The surface this binder covers is a patch of helices and loops on a SnoaL-like domain-containing protein from Gammaproteobacteria. Aromatic and other hydrophobic side chains lie there among charged ones, and a 63-residue minibinder rests against them, mainly through its second and third helices.

Target sequence: MHNGGWRPYRYPPVNNTTNKTDEENEMSLVEKLHHYVATMKSDFEGSLDLLADDVVWINLLPEHVPFGGTYRGKAEVVDFFTQMAGAFEIGDYPWDQFEYIESGNELVVVGYEKDGKAIPTGKVFDLHFVWVVRFNDEGKLCYLREHNDTAAIGDAFKS

Starting binder sequence: MRYRLEGEELTAEEARRRARELLEADARGELDRPFTDEEKAFIALWYALGIGNDSFDEYAESL

This is the structural model for those sequences.
Amino acid sequence: MHNGGWRPYRYPPVNNTTNKTDEENEMSLVEKLHHYVATMKSDFEGSLDLLADDVVWINLLPEHVPFGGTYRGKAEVVDFFTQMAGAFEIGDYPWDQFEYIESGNELVVVGYEKDGKAIPTGKVFDLHFVWVVRFNDEGKLCYLREHNDTAAIGDAFKS
Amino acid sequence: MRYRLEGEELTAEEARRRARELLEADARGELDRPFTDEEKAFIALWYALGIGNDSFDEYAESL
């Protein structure tokens, strides 16, 4: 049995022959995403240096959910986070159950959140999602698009 | 870990309380101004702590 099985949550870098700095260029896309999340926790303002200046962050949501749309640049991404905090109480993210698919500079994350809460209605619900994440040649997060179970979150935000 | 708002250092629990108080005051119309850039970053930090929870730390250590 070659390799003894699958490694669905982590992939080695595909091409290591280009000019790169030692440590930064050796991080996988999954490791870059995890580093971003860890840095947000420990040094939120420093985490903004991990985003490209022209980052595009898209949250695909029904019109009545108050934090959907496209956020361009670091300041608008911060605005998105503050709008989320005002409308939605985050539940639990079981990171150890997420699936990761890497292709070139793109990472797809298949996951879900348990017991989040729509603040306007008080409804608690689970939310399945897919994130499409891209990193640029400097290794910075330049694009994130969230695809959500819009029926679930749409119903949660309806009275 | 310590968190800062307007020069004050806060524990994680104090930071959660302050972020909730800001959001609730705004929702009640008691905040007669937009959030400052520092307040936005502070609220966004608290949101980020929900995403990077204990399950994330355990998973990251397993890699």

All structures and binding effects described here are computed predictions, not measurements. Each mutant is made by editing the running best binder and is then compared with it.

Does Y47F+G52A make the binder bind the target better?

Result: Yes, predicted binding goes up. In helix 2, binder Y47 lies against target F81, M84 and I90. Phenylalanine keeps these contacts and adds target A85, and shedding the hydroxyl may suit such nonpolar neighbours. In the following loop, binder G52 makes a backbone hydrogen bond to target K41, whereas alanine nestles against target V37 and K41. Binder L45 loses its packing against that lysine. Neither edit can be credited alone, and both are carried forward.

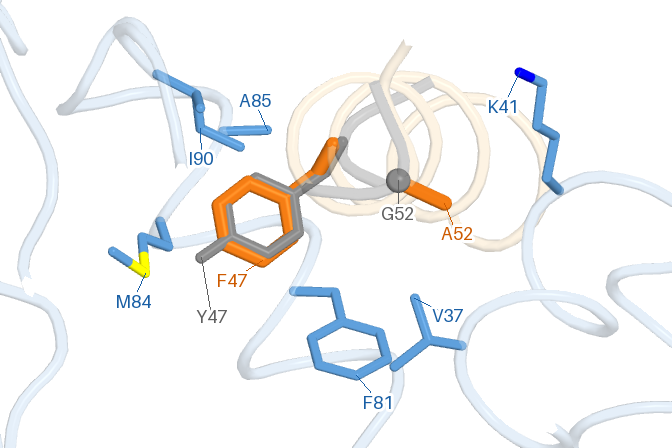
Y47F+G52A, with old side chains in gray, new ones in orange, and target V37, K41, F81, M84, A85 and I90 in blue. The close-ups each come from a single predicted structure, whose polar contacts are dashed; only those that persist from model to model count as bonds in the text.

Does the A15I mutant hold on to the target more tightly?

Result: Seemingly yes, its modelled grip tightens. Neither alanine nor isoleucine at this helix 1 position keeps up a contact with the target. Elsewhere, binder Y3 now meets target K41, binder L5 meets target E45, and binder E6 forms a backbone hydrogen bond to that glutamate. The larger side chain may act indirectly, settling the binder's first strand and loop against the target. A15I joins the running best.

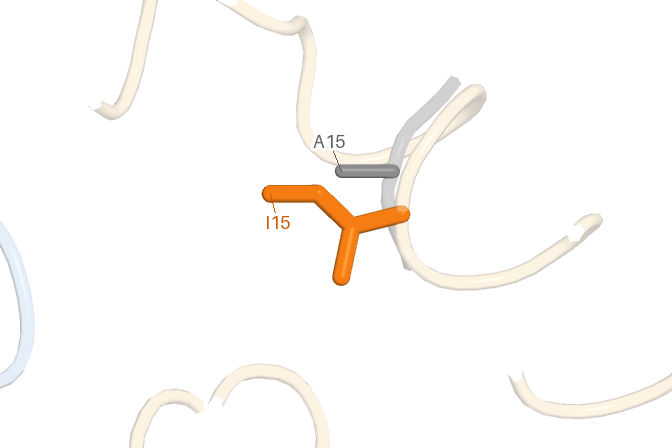
A15I, with no target residue near enough to be drawn.

Could R17E+A19S boost the binder's affinity for the target?

Result: No, it is predicted to reduce binding sharply. Both positions are in helix 1 and have no lasting target contact, yet the mutant cannot be placed on the target with confidence. The contacts do not explain this. The charge reversal, or serine's weaker preference for helices, might unsettle the binder itself. Both edits are dropped.

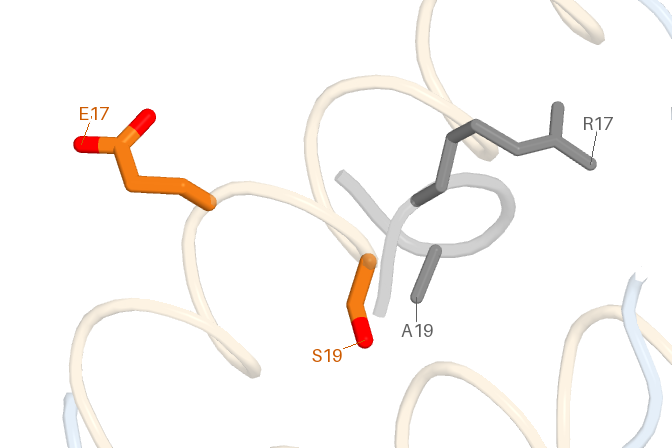
R17E+A19S, with no target residue close enough to appear.

If E6L+R17E were the only difference from the running best, would binding remain the same?

Result: No, it would be expected to decrease greatly. Binder E6, in a loop, makes a backbone hydrogen bond to target E45 while holding a like charge close to it. Leucine removes that charge, but the mutant has no reliable bound structure. R17E in helix 1 is shared with the previous mutant, which casts suspicion on it without isolating it. The running best stands.

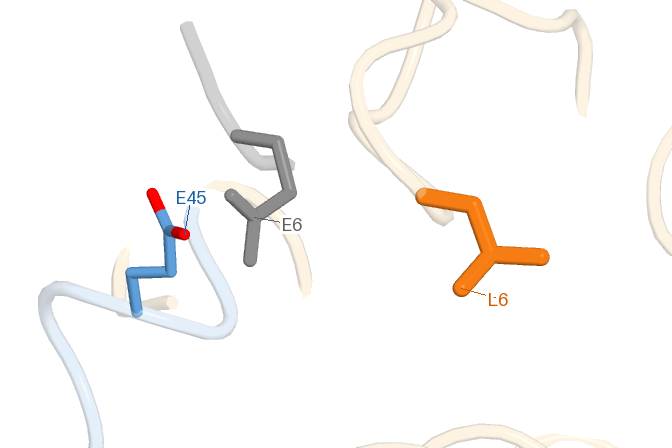
E6L overlaid on the earlier pose, beside target E45.

Does F56K+L63E improve binding to the target?

Result: No, the mutant is predicted to bind far worse. In helix 3, binder F56 sits among target H34, V37, A38 and W95, while L63 at the binder's tail only grazes target H34. With both made charged, the binding mode becomes uncertain. Putting lysine into the ring's largely nonpolar seat is the likelier cause, though the edits are not separated. Neither is kept.

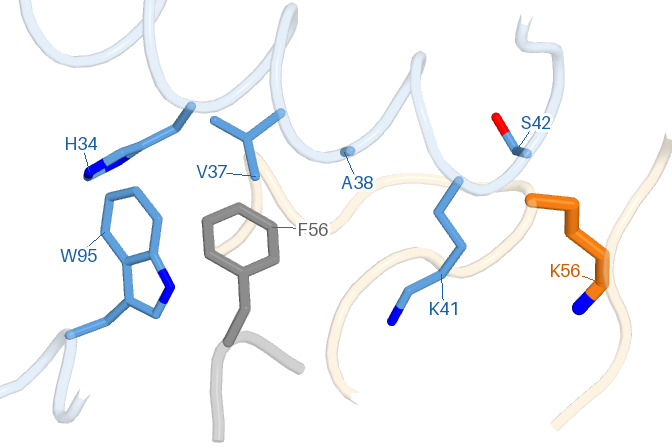
F56K overlaid on the earlier pose, with target H34, V37, A38 and W95.

Does the F47Y+G50R mutant grip the target more tightly?

Result: Seemingly not; its computed grip loosens greatly. Both edits are in helix 2, where binder F47 rests on target F81, M84 and I90, and binder G50 just brushes target I90. No dependable complex emerges. The restored hydroxyl may suit this hydrophobic patch poorly, and arginine may lack room where glycine fits. The pair is discarded.

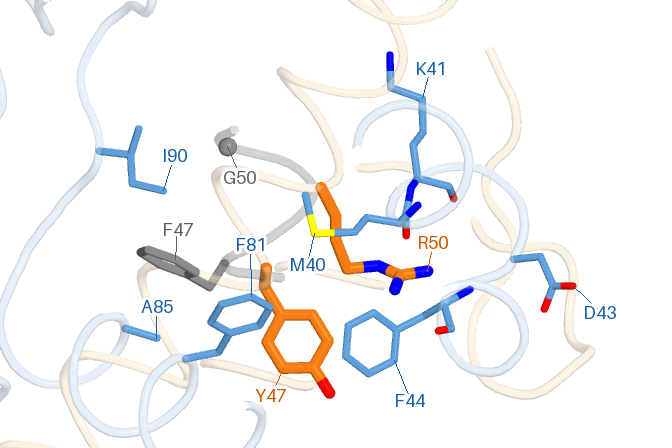
F47Y+G50R overlaid on the earlier pose, with target M40, F44, F81, A85 and I90.

Could A44L+S55K strengthen binding?

Result: No, predicted binding falls steeply. Binder A44 in helix 2 fits against the rings of target F44 and F81, and binder S55 in helix 3 hydrogen-bonds to target D92. The mutant's position on the target is unresolved. Leucine may crowd a space sized for alanine, and lysine, despite its complementary charge, may be too long to replace serine's bond. The running best is unchanged.

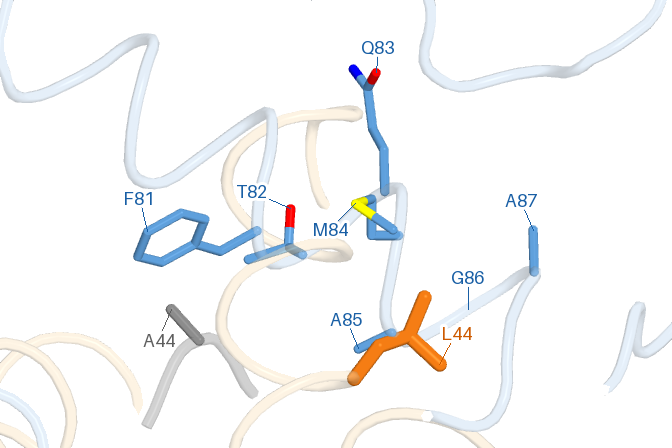
A44L overlaid on the earlier pose, with the target stretch from F81 to A87.

If E6L+D32G were the only difference from the running best, would binding stay the same?

Result: No, it would be expected to increase greatly. Binder L6 keeps the backbone hydrogen bond to target E45 and also packs against that residue, plausibly trading charge repulsion for a useful contact. Binder position 32, in another loop, has no steady contact as either aspartate or glycine. Binder F47 also gains target M40.

The credit cannot be divided, since glycine might help its loop turn. Still, E6L is evidently tolerable here, which points further toward R17E as the trouble in E6L+R17E. E6L+D32G is carried forward.

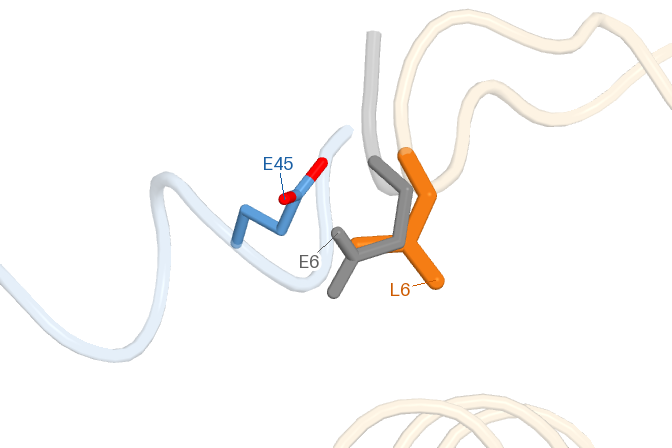
E6L beside target E45.

Does N53L make the binder bind better?

Result: No, modelled binding is much worse. Binder N53, in the loop between helices 2 and 3, hydrogen-bonds to target D92. Leucine is similar in size but has no polar side-chain group, and the mutant finds no convincing placement. As this is a lone edit, it suggests that the hydrogen bond, or the loop shape asparagine allows, matters. N53 stays.

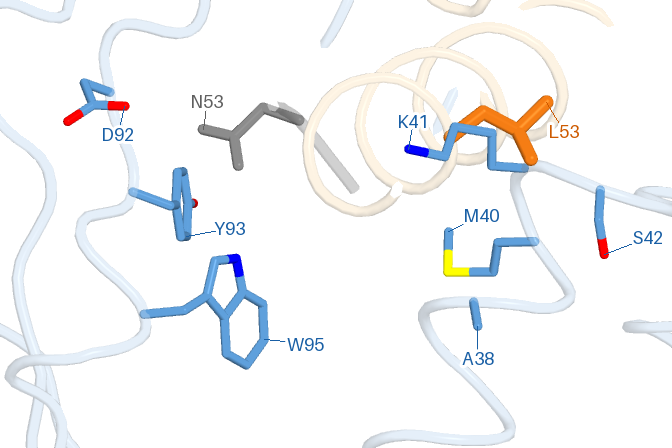
N53L overlaid on the earlier pose, with target K41, D92, Y93 and W95.

Does the G7L+F47Y mutant hold the target more firmly?

Result: Seemingly not; its predicted hold is far weaker. Binder G7 is a loop residue with no persistent target contact, while F47 in the binder's second helix now touches target M40, F81, M84 and I90. The mutant's contacts cannot be read reliably. Tyrosine at 47 again belongs to the poorer design, consistent with an unwelcome hydroxyl, but losing a flexible glycine could also hurt. Neither edit is retained.

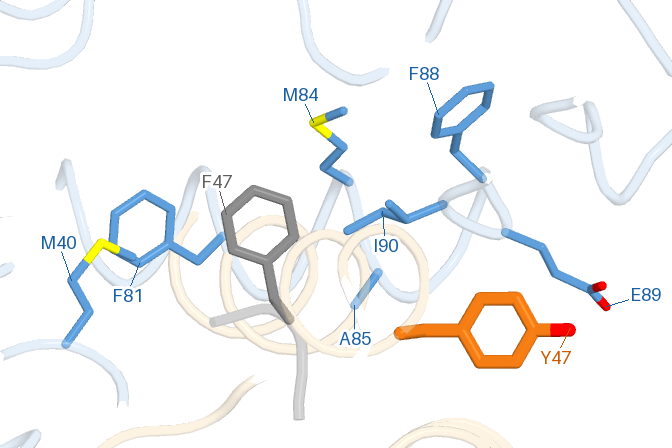
F47Y overlaid on the earlier pose, with target M40, F81, M84 and I90.

Could Y3N+F56Y raise the binder's affinity?

Result: No, computed affinity drops a long way. Binder Y3, in strand 1, lies against target K41, and binder F56 occupies the site formed by target H34, V37, A38 and W95. The mutant yields no trustworthy bound arrangement. Asparagine offers the lysine less surface than a ring does, and a hydroxyl at 56 may be hard to bury. Either could be responsible, and both are set aside.

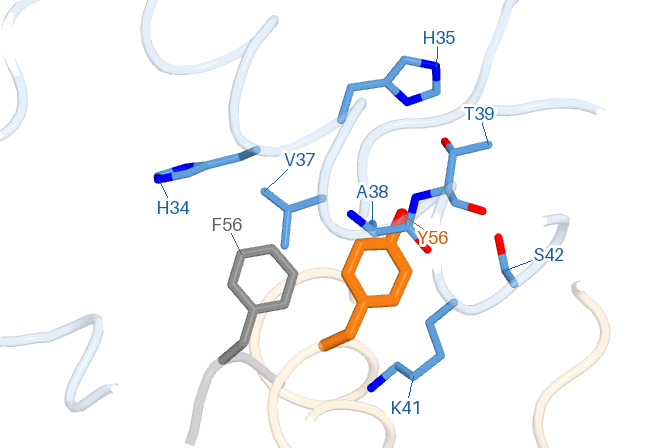
F56Y overlaid on the earlier pose, with target H34, V37, A38 and K41.

If Y3M+I51L were the only change to the running best, would binding hold level?

Result: No, it is predicted to decrease greatly. In strand 1, binder M3 still touches target K41, as tyrosine does. In helix 2, binder I51 contacts target I90 and Y93. Leucine gives up target I90, keeps Y93 and adds V37, M40 and W95, preserving the backbone hydrogen bond to target W95. Binder R4 also gains a hydrogen bond with target S42, backbone to backbone.

These contacts do not readily explain the loss, and they show that touching more residues need not mean a better fit. The mutant is not carried forward.

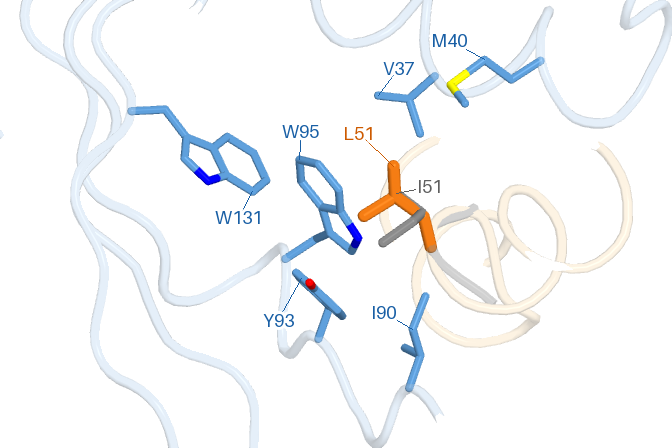
I51L among target V37, M40, I90, Y93, W95 and W131.

Does Y3K+L45F give better binding?

Result: No, predicted binding is far poorer. Binder Y3 leans on target K41, and binder L45 in helix 2 only skims target M40, K41 and F44. How the mutant would sit is unclear. Lysine at 3 may repel the target's lysine, and the light contact at 45 need not mean there is room for a ring. The running best remains.

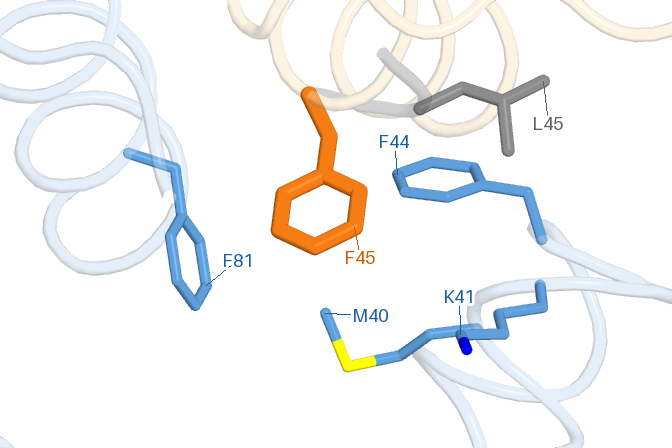
L45F near target M40, K41, F44 and F81.

Does the F47L+A60L mutant cling to the target more tightly?

Result: Seemingly not; its modelled grip slackens severely. Binder F47 spans target M40, F81, M84 and I90, while binder A60 in helix 3 has no stable target contact. No well-defined complex is predicted. Leucine is hydrophobic but may not cover this patch as a flat ring does, and extra bulk at 60 could disturb the binder's fold. Both edits are left behind.

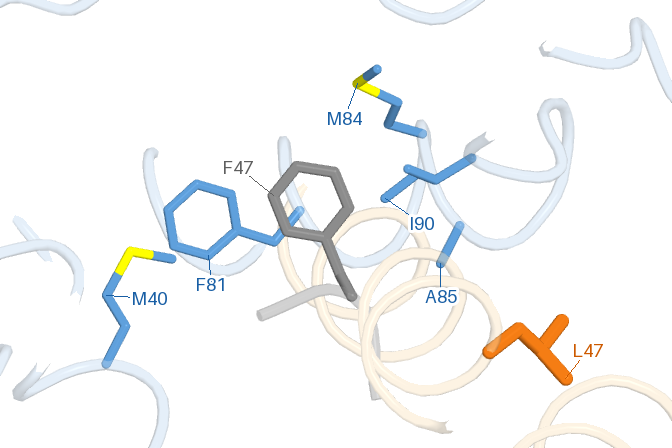
F47L overlaid on the earlier pose, with target M40, F81, M84, A85 and I90.

Could L6P boost binding to the target?

Result: No, it is expected to reduce binding heavily. From its loop, binder L6 both presses against target E45 and makes a backbone hydrogen bond to it. With proline, the binder's placement becomes doubtful. Proline lacks a backbone NH and restricts the chain's shape, so it may disrupt a bond that glutamate and leucine both support. L6 is kept.

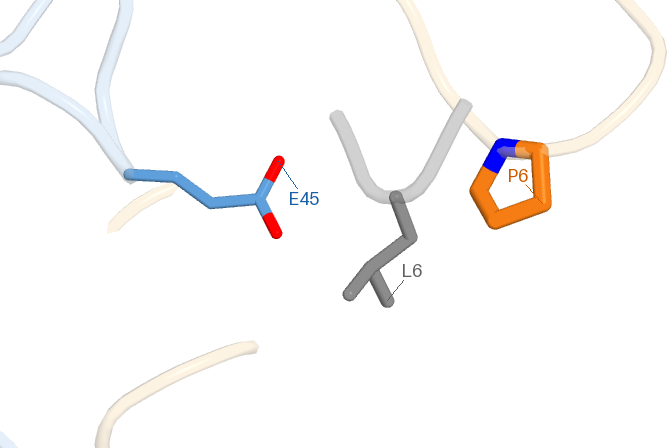
L6P overlaid on the earlier pose, beside target E45.

If F47H+D57S were the only difference from the running best, would binding be unchanged?

Result: No, computed binding would fall markedly. Histidine brings a smaller, more polar ring to the spot where binder F47 meets target M40, F81, M84 and I90. Serine removes the charge with which binder D57, in helix 3, forms a salt bridge to target K41. The mutant has no credible bound model, and either loss could account for that. Neither edit is adopted.

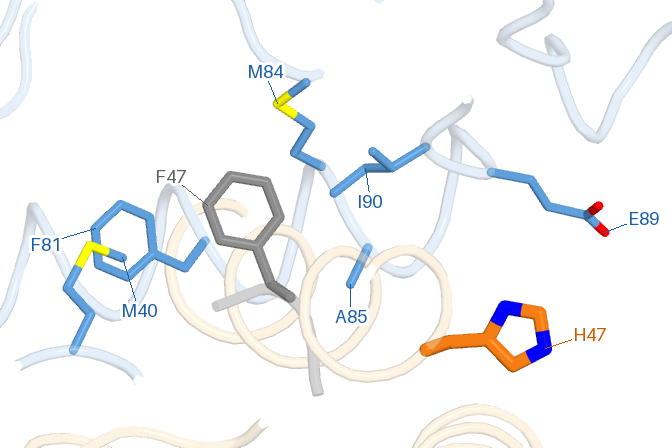
F47H overlaid on the earlier pose, with target M40, F81, M84 and I90.

The overall best design carries E6L+A15I+D32G+Y47F+G52A. It is predicted to bind far better than the starting binder, and its interface is modelled with confidence.

Final binder sequence: MRYRLLGEELTAEEIRRRARELLEADARGELGRPFTDEEKAFIALWFALGIANDSFDEYAESL

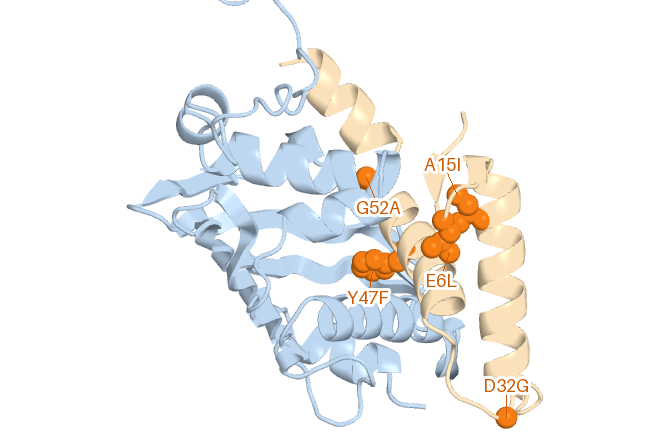
The whole final complex, with the target in pale blue, the binder in pale orange and the side chains that differ from the start as orange spheres.

For this target, the predictions favor a closely fitted hydrophobic face on binder helix 2. Phenylalanine at 47 covers target M40, F81, M84 and I90, and isoleucine at 51 meets target I90 and Y93. Small side chains accompany them: binder A44 against target F44 and F81, binder A48 against target M40, and binder A52, just past the helix, against target V37 and K41. Binder F56 and Y59 in helix 3 add aromatic contacts around target H34 and W95.

Around this core, the favored design gives the target's charges polar partners: binder N53 with target D92, binder D57 with target K41, binder K40 with target D79, and binder R20 with target E89. Beside target E45, it has an uncharged residue at binder position 6 that preserves the backbone hydrogen bond. Away from the interface, the predictions favor isoleucine at binder position 15.

The clearest things to avoid are proline at 6 and leucine at 53, each predicted to be very costly alone. Less certainly, because the evidence comes from paired edits, the predictions also argue against replacing binder Y3, F47, I51 or F56, adding bulk at 44, 45 or 50, and reversing the charge at 17.